Design review of a nanobody against a Mycolicibacterium rhodesiae DUF732 protein

The target was a DUF732 domain-containing protein from Mycolicibacterium rhodesiae, or possibly one domain of it: MVALVAVTAAGTAHADVDPTSYYDDLRSWGDFQVDASNENYFLSLASIVCNMENAGISGSDIGDYIARRESLTNRQGSRIQLSASIYICTQLHPNLLAPGH

The starting binder was a nanobody (VHH): QVQLVESGGGSVQAGGSLRLSCAASGSTRYLQSMGWFRQAPGKEREGVAALNLGDGRAYYANSVKGRFTVSLDNAKNTVYLQMNSLKPEDTALYYCAADPGPAGEEIREKYFYYWGQGTQVTVSA

The predicted pose of the binder on its target:
Amino acid sequence: MVALVAVTAAGTAHADVDPTSYYDDLRSWGDFQVDASNENYFLSLASIVCNMENAGISGSDIGDYIARRESLTNRQGSRIQLSASIYICTQLHPNLLAPGH
Amino acid sequence: QVQLVESGGGSVQAGGSLRLSCAASGSTRYLQSMGWFRQAPGKEREGVAALNLGDGRAYYANSVKGRFTVSLDNAKNTVYLQMNSLKPEDTALYYCAADPGPAGEEIREKYFYYWGQGTQVTVSA
């Protein structure tokens, strides 16, 4: 089995998600320190992003919500939204997640 | 998108009981938590109870512990708030809220993305 981590969202279950690129992308901006002690926290935020995408909420609204929810800067919220959308949510196949892609 | 509709509010004497309902519709399969808030006249809206939809874990404000119970009917996408031993200070507009993320010990407005319009509860002495 490839070393994938399943991202659990309400109403969805996935066998394999590899969060490596997501964590690397978050680190690359200098806004975040992502390490073993907080990887689960950042992965849980990606789950929220993907749930909101599947519910049809715009990327900008998702980023603003993450920032407010987590007491982060708007830049940080946007960064989490975009990195999660590209590197986590795309691994969640539409037939296994939800319709509306 | 998700729509939340509260019902079950009304007037009751102190010591009485009411059960509030919140029916969720739309993209509900992506919700991870639902909760209840209340706002008395002239006060800020405060968290009352919250429920994690996946594992059923519930959280309560200290002022309602032992008197209020939050529960879920999965088949109807409906969350209930059973309110027993009601006091005049429980008088408020009660709101249902829901979120694509989990609930925790702090029941804060910032943790809930979706909101209902509220249902009035009035408890007379």

The site was mostly helical, formed by target I48, N51, M52, N54 and A55 in one stretch and D61, Y65, R68, R69 and E70 in another, with I57 and S71 in loops. At the start, binder Y30 in CDR1 lay against the first stretch, while CDR3 reached across both. Residues are numbered sequentially along each chain, without an antibody scheme.

Every structure and binding effect described here was computed, not measured. Each round made one or more replacements in the parent sequence, meaning the best binder up to that point.

In round 1, Y30H produced looser predicted binding than the parent sequence. The tyrosine had rested against target N51, N54 and A55, and histidine kept only N51 and A55. Backbone hydrogen bonds from CDR3 to target N51 and Y65 were also lost, although new ones formed to R68. The smaller ring may have covered this patch of helix less well.

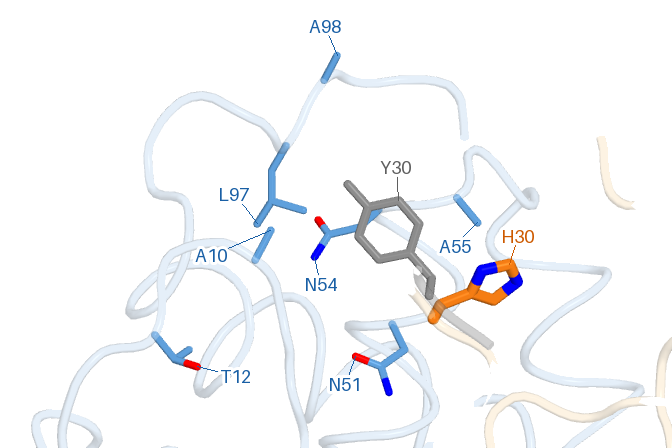
Y30H near target N51, N54 and A55, with the old side chain in gray, the new one in orange and target residues in blue. Throughout, dashed lines are the polar contacts of just the one model drawn; the description keeps to bonds found in a majority of the models.

The Y111D form, in round 2, was predicted to perform far worse than the parent sequence. This CDR3 tyrosine had packed against target R69. Aspartate formed a salt bridge with that arginine and kept the backbone hydrogen bond to target Y65, but the binder shifted. A charge pair apparently could not substitute for a broad ring lying against the arginine.

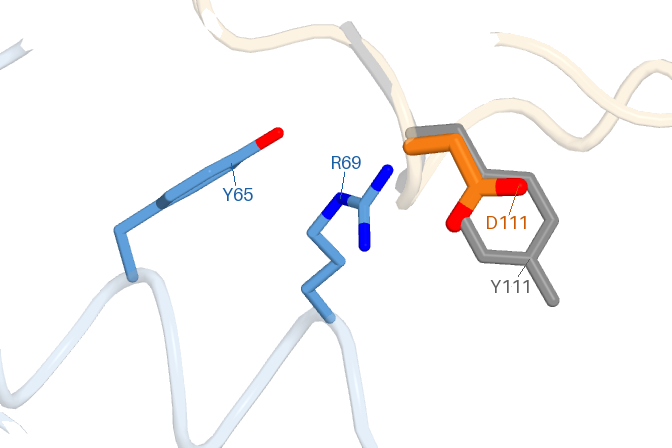
Y111D beside target Y65 and R69.

With K110D in round 3, the binder was expected to hold the target less strongly. The CDR3 lysine had hydrogen-bonded to target S71, whereas aspartate, in an altered pose, only grazed Y65, R68 and R69. The short acid probably lacked the reach of lysine, and the nearby arginines did not compensate.

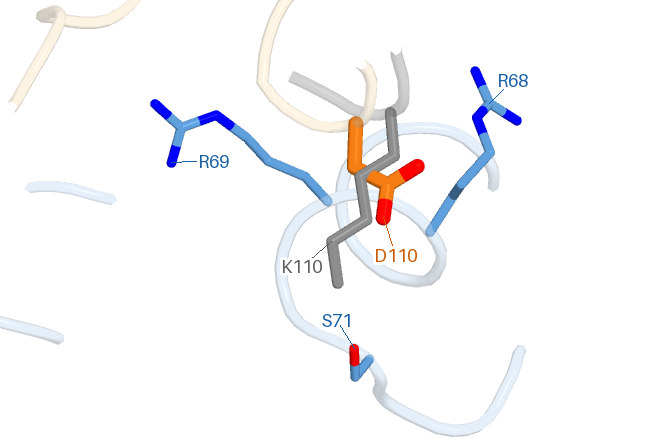
K110D with target R68, R69 and S71.

Y113V, in round 4, was likely a large setback. The CDR3 tyrosine had lain across target M52, I57 and Y65, a largely hydrophobic surface linking the two stretches of the site. With valine, the binder could not be placed reliably. Valine is also hydrophobic, but was presumably too short to span these residues.

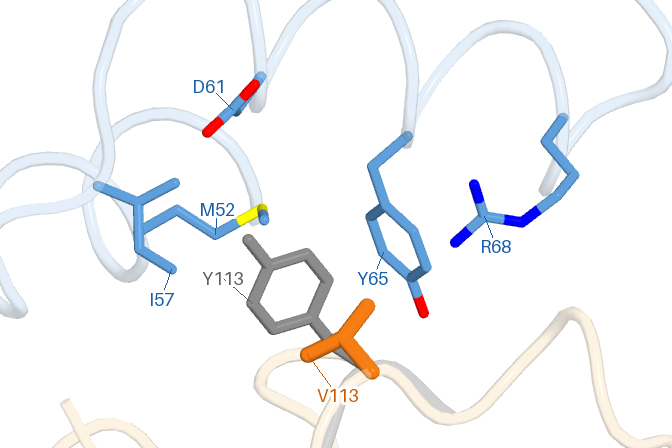
Y113V laid onto the parent's pose, with target M52, I57 and Y65.

For the R29I/Y114L variant of round 5, predicted binding deteriorated sharply. Binder R29 in CDR1 had made no consistent contact, and Y114 in CDR3 had only brushed target A55 and I57. The variant had no dependable pose. Such light contacts did not explain the loss, and neither replacement could be blamed alone.

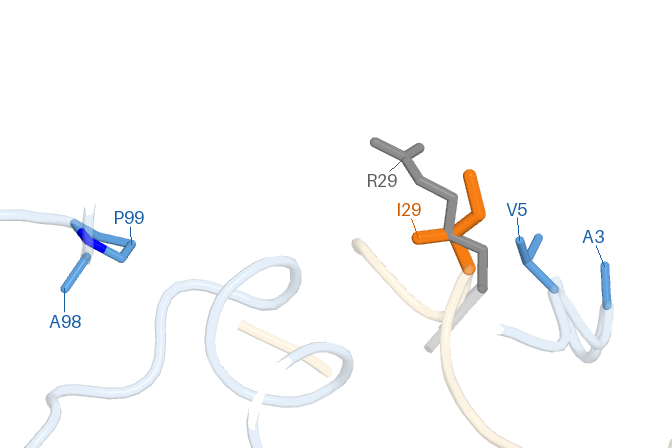
R29I with target A3, V5, A98 and P99.

Following Y30W/G104L in round 6, the modelled complex was more stable, and this variant became the parent sequence. In a shifted pose, tryptophan covered target N51, N54 and A55, as tyrosine had. Leucine in CDR3 lightly touched target R69, where glycine had made no lasting contact. A larger ring on the helix or a less flexible loop could each have helped, but their contributions were not separated.

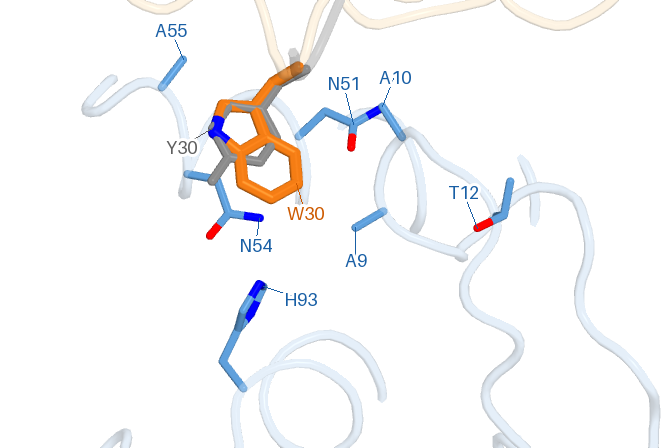
Y30W near target N51, N54 and A55.

Round 7 introduced Y111S/Y113V, which gave much looser predicted binding than the new parent sequence. Binder Y111 had met target R69 through packing and a backbone hydrogen bond, while Y113 had covered target M52, I57 and Y65. With both rings gone, no reliable arrangement emerged. Y113V had been very damaging alone, so the cost of the serine remained unknown.

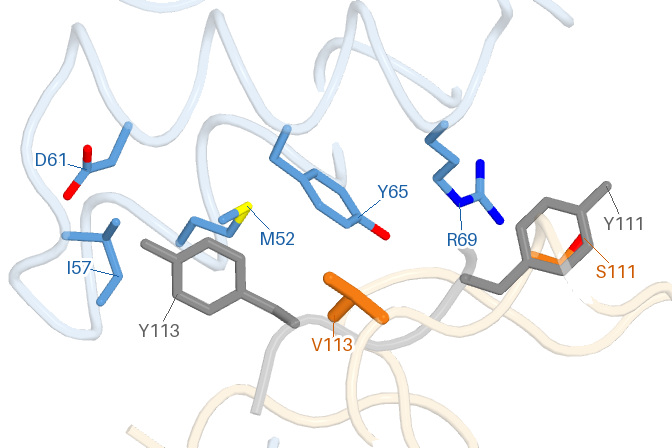
Y111S/Y113V with target M52, I57, Y65 and R69.

In round 8, the D99P form performed far worse than the parent sequence in the predictions. This CDR3 aspartate had made a hydrogen bond to target Y65 and a salt bridge with R69, and proline supplied neither. The binder moved, its P100 meeting target Y65 and its W30 leaving target N51. The acid probably anchored the loop, though proline may also have distorted the backbone.

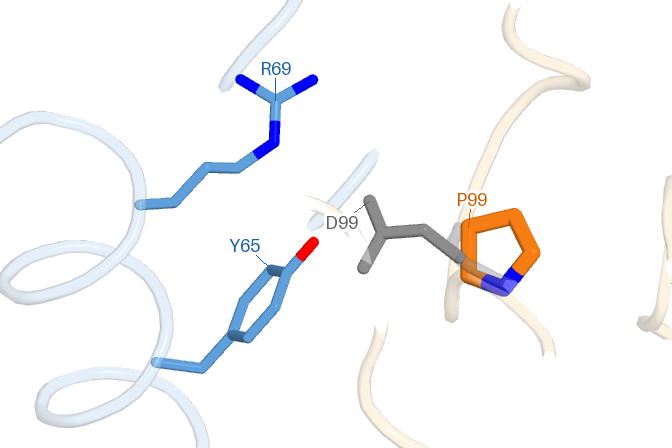
D99P beside target Y65 and R69.

Given R29I alone in round 9, the binder was predicted to bind less strongly. Arginine had skimmed target A10, and isoleucine skimmed A3 instead as the pose changed. Both contacts were marginal and outside the main site, so they offered no clear reason for the decline.

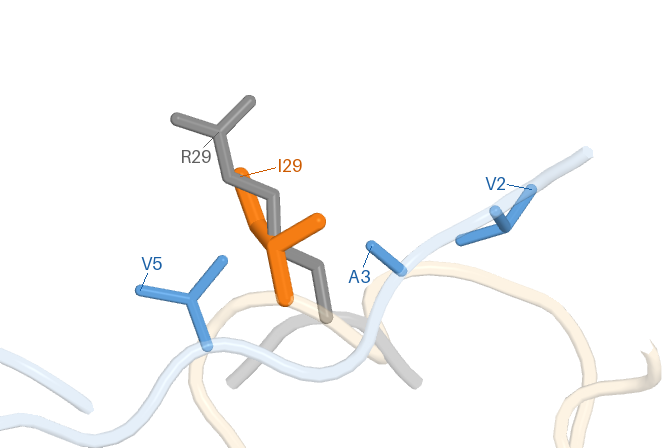
R29I near target V2, A3 and V5.

W30Y/K110S, in round 10, was computed to be a major setback. The binder shifted, and the restored tyrosine lay against target N54 and A55 but missed N51. Serine kept the faint contacts of lysine with target Y65, R68 and R69 while losing the one with S71. Shrinking side chains at both ends of the site may have loosened the fit, with the share of each unresolved.

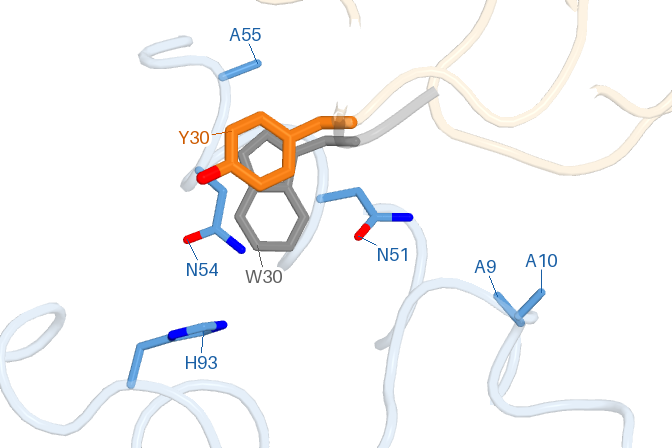
W30Y with target N51, N54 and A55.

For the G101F/Y114W variant in round 11, modelled binding fell steeply. Binder G101 had been just within reach of target I48, and Y114 of target A55 and I57. With both CDR3 residues enlarged, the binder's position became uncertain. There may have been too little room for the rings, or the loop may have needed the flexibility of glycine.

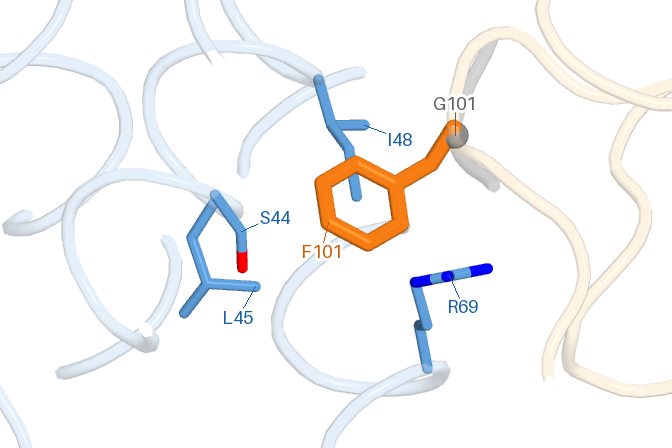
G101F laid onto the parent's pose, with target S44, L45, I48 and R69.

After D99I/Y113W in round 12, the complex was predicted to be much less stable. Isoleucine removed the carboxylate that had bonded to target Y65 and R69, while tryptophan replaced the tyrosine over target M52, I57 and Y65. No trustworthy pose resulted. Losing the acid might have been enough, so this did not settle whether tryptophan could fit at binder position 113.

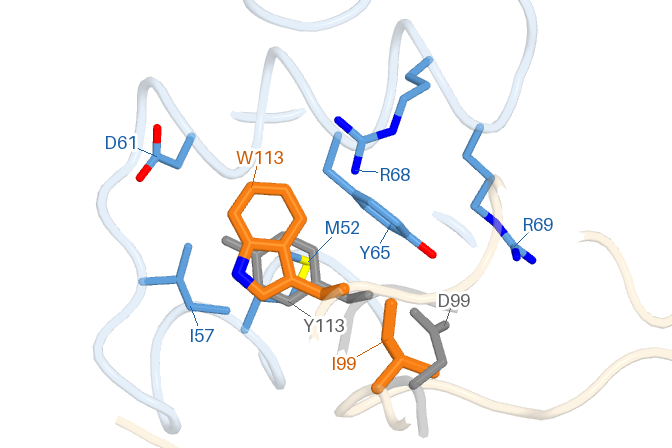
D99I/Y113W with target M52, I57, Y65 and R69.

In round 13, K110R produced predicted binding about equivalent to that of the parent sequence, which was retained. Lysine had only light contacts in this parent, whereas arginine lay against target R69 and hydrogen-bonded to S71. Binder W30 also reached target A10, and the binder F112 backbone bonded to target Y65. Either long, basic side chain seemed acceptable, and the added contacts brought no evident gain.

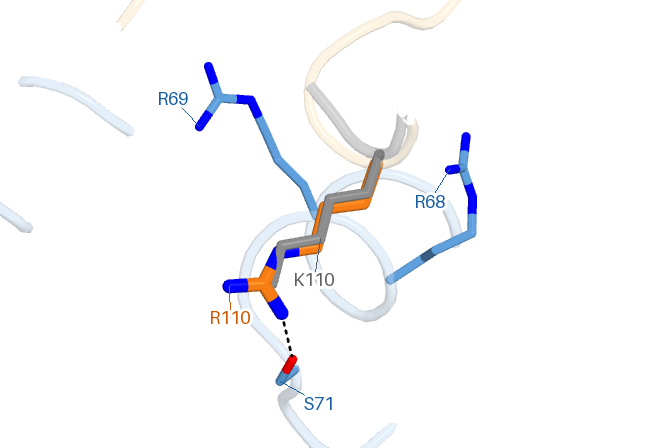
K110R beside target R68, R69 and S71.

The W30Y/L104P form of round 14 was expected to perform worse than the parent sequence. Tyrosine still covered target N51, N54 and A55. Proline gave up leucine's slight contact with target R69, although binder K110 now settled against that arginine. The result supported the pair adopted in round 6, again without showing which member mattered more.

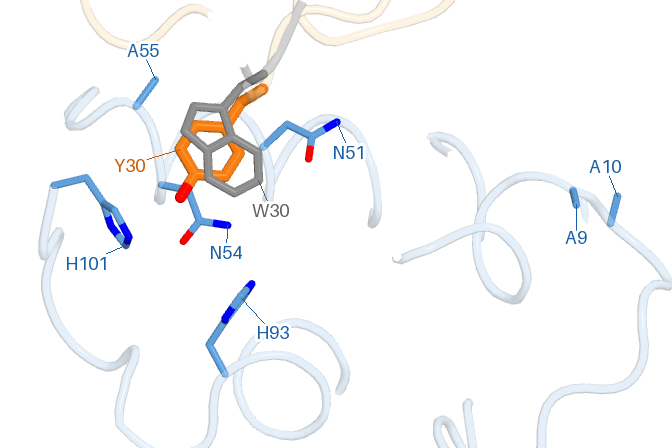
W30Y near target N51, N54 and A55.

Carrying L104D in round 15, the binder was predicted to bind far less strongly. Leucine had only grazed target R69, and aspartate made no steady contact, despite its complementary charge. The contacts did not account for so large an effect. A change in the preferred shape of CDR3 was one possibility.

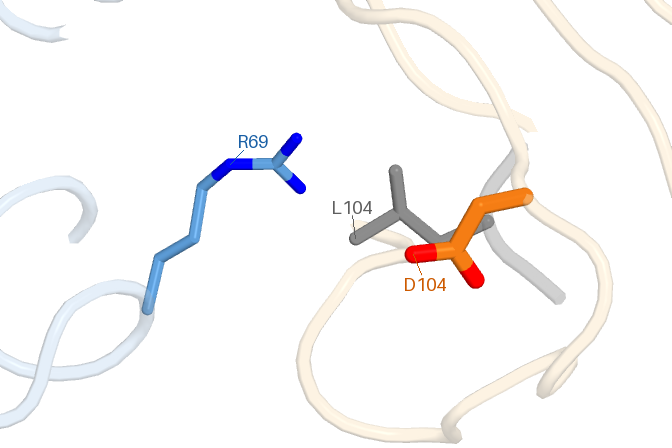
L104D with target R69.

D99N/Y113N, in round 16, was likely a severe setback. Asparagine at binder position 99 kept roughly the shape of aspartate but lacked the charge for a salt bridge with target R69. At 113, a small polar group replaced the ring that had covered target M52, I57 and Y65. The binder found no well-defined position, and either loss could have been responsible.

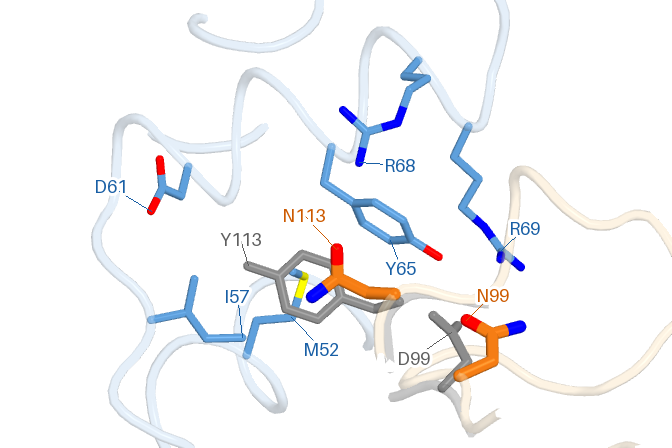
D99N/Y113N laid onto the parent's pose, with target M52, I57, Y65 and R69.

For the P100L variant in round 17, predicted binding improved, and the replacement was carried forward. The CDR3 proline had touched target M52 and made a backbone hydrogen bond to N51. Leucine preserved both and added packing against N51, while binder S27 lost its contact with target A55. The longer nonpolar side chain probably covered the helix surface more fully.

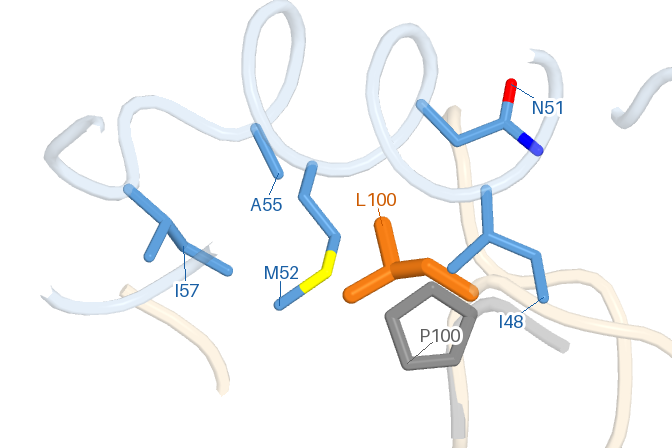
P100L with target I48, N51, M52, A55 and I57.

Following L100F/P102E in round 18, the computed complex was more stable, and both replacements entered the parent sequence. Phenylalanine kept leucine's contacts and extended onto target A55 and I57. Glutamate only brushed target R69, where proline had brushed I48 and R69. Target Y65 also gained packing from binder D99 and backbone hydrogen bonds from binder F112 and Y113. The ring's wider coverage was a plausible cause, but glutamate may have contributed too.

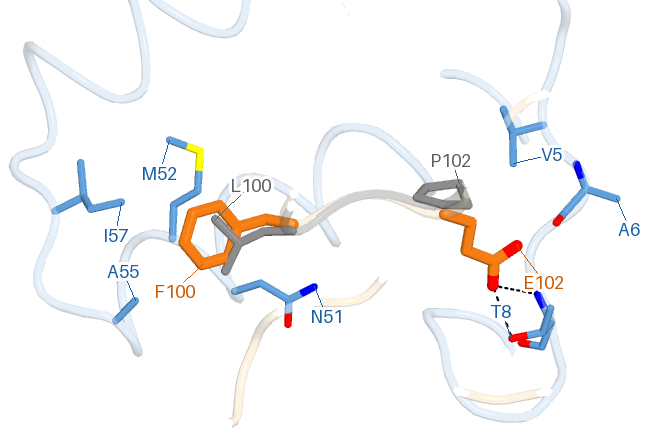
L100F/P102E with target N51, M52, A55 and I57.

In round 19, G101N/L104I produced far looser predicted binding than the parent sequence. Asparagine packed against target I48, which glycine had scarcely reached, and neither residue at binder position 104 made steady contact. As the pose moved, target Y65 lost its packing with binder D99 and its bond to the F112 backbone, and target S71 lost its bond to binder K110. The binder Y111 backbone gained a bond to target R69. The pair may have reshaped CDR3, though neither replacement was tested alone.

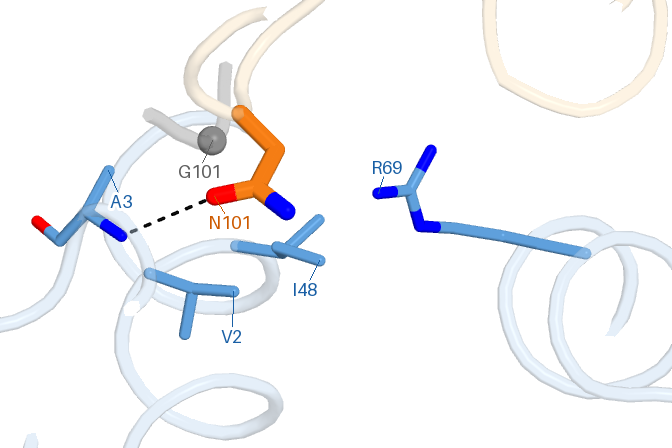
G101N near target I48 and R69.

The best design overall came from round 18 and carried Y30W/P100F/P102E/G104L relative to the start. It was predicted to bind far better than the starting nanobody, with a confidently modelled interface. Its sequence was: QVQLVESGGGSVQAGGSLRLSCAASGSTRWLQSMGWFRQAPGKEREGVAALNLGDGRAYYANSVKGRFTVSLDNAKNTVYLQMNSLKPEDTALYYCAADFGEALEEIREKYFYYWGQGTQVTVSA

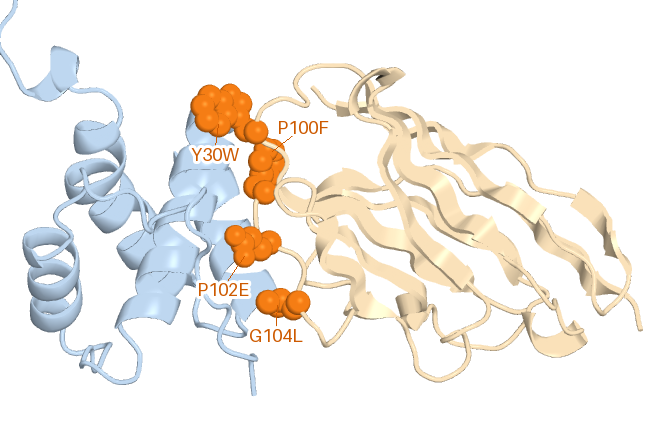
The whole final complex, with the target in pale blue, the binder in pale orange and the side chains that differ from the start as orange spheres.

Taken together, the predictions favored broad side chains over the target surface from N51 to I57. Binder position 100 did best with a large nonpolar residue: leucine improved on proline, and phenylalanine did better still in the company of E102. Position 113 favored tyrosine, spanning target M52, I57 and Y65. Position 30 suited a large aromatic ring against target N51, N54 and A55, although tryptophan's advantage was only seen together with L104.

Around target Y65 and R69, the predictions favored aspartate at binder position 99 for its hydrogen bond and salt bridge, and tyrosine at 111 against the arginine. The best design also held target Y65 through the backbone of binder residues 111 to 113. Binder position 110 suited lysine or arginine, both long enough to reach target S71.

The predictions argued against shrinking the interface aromatics, removing binder D99, or placing aspartate at 104, 110 or 111, however attractive the target's arginines made that look. They also favored leaving binder R29 alone and, less certainly, G101 and Y114, which were only changed alongside other residues. Light contact with the target did not mean that a position was free to vary.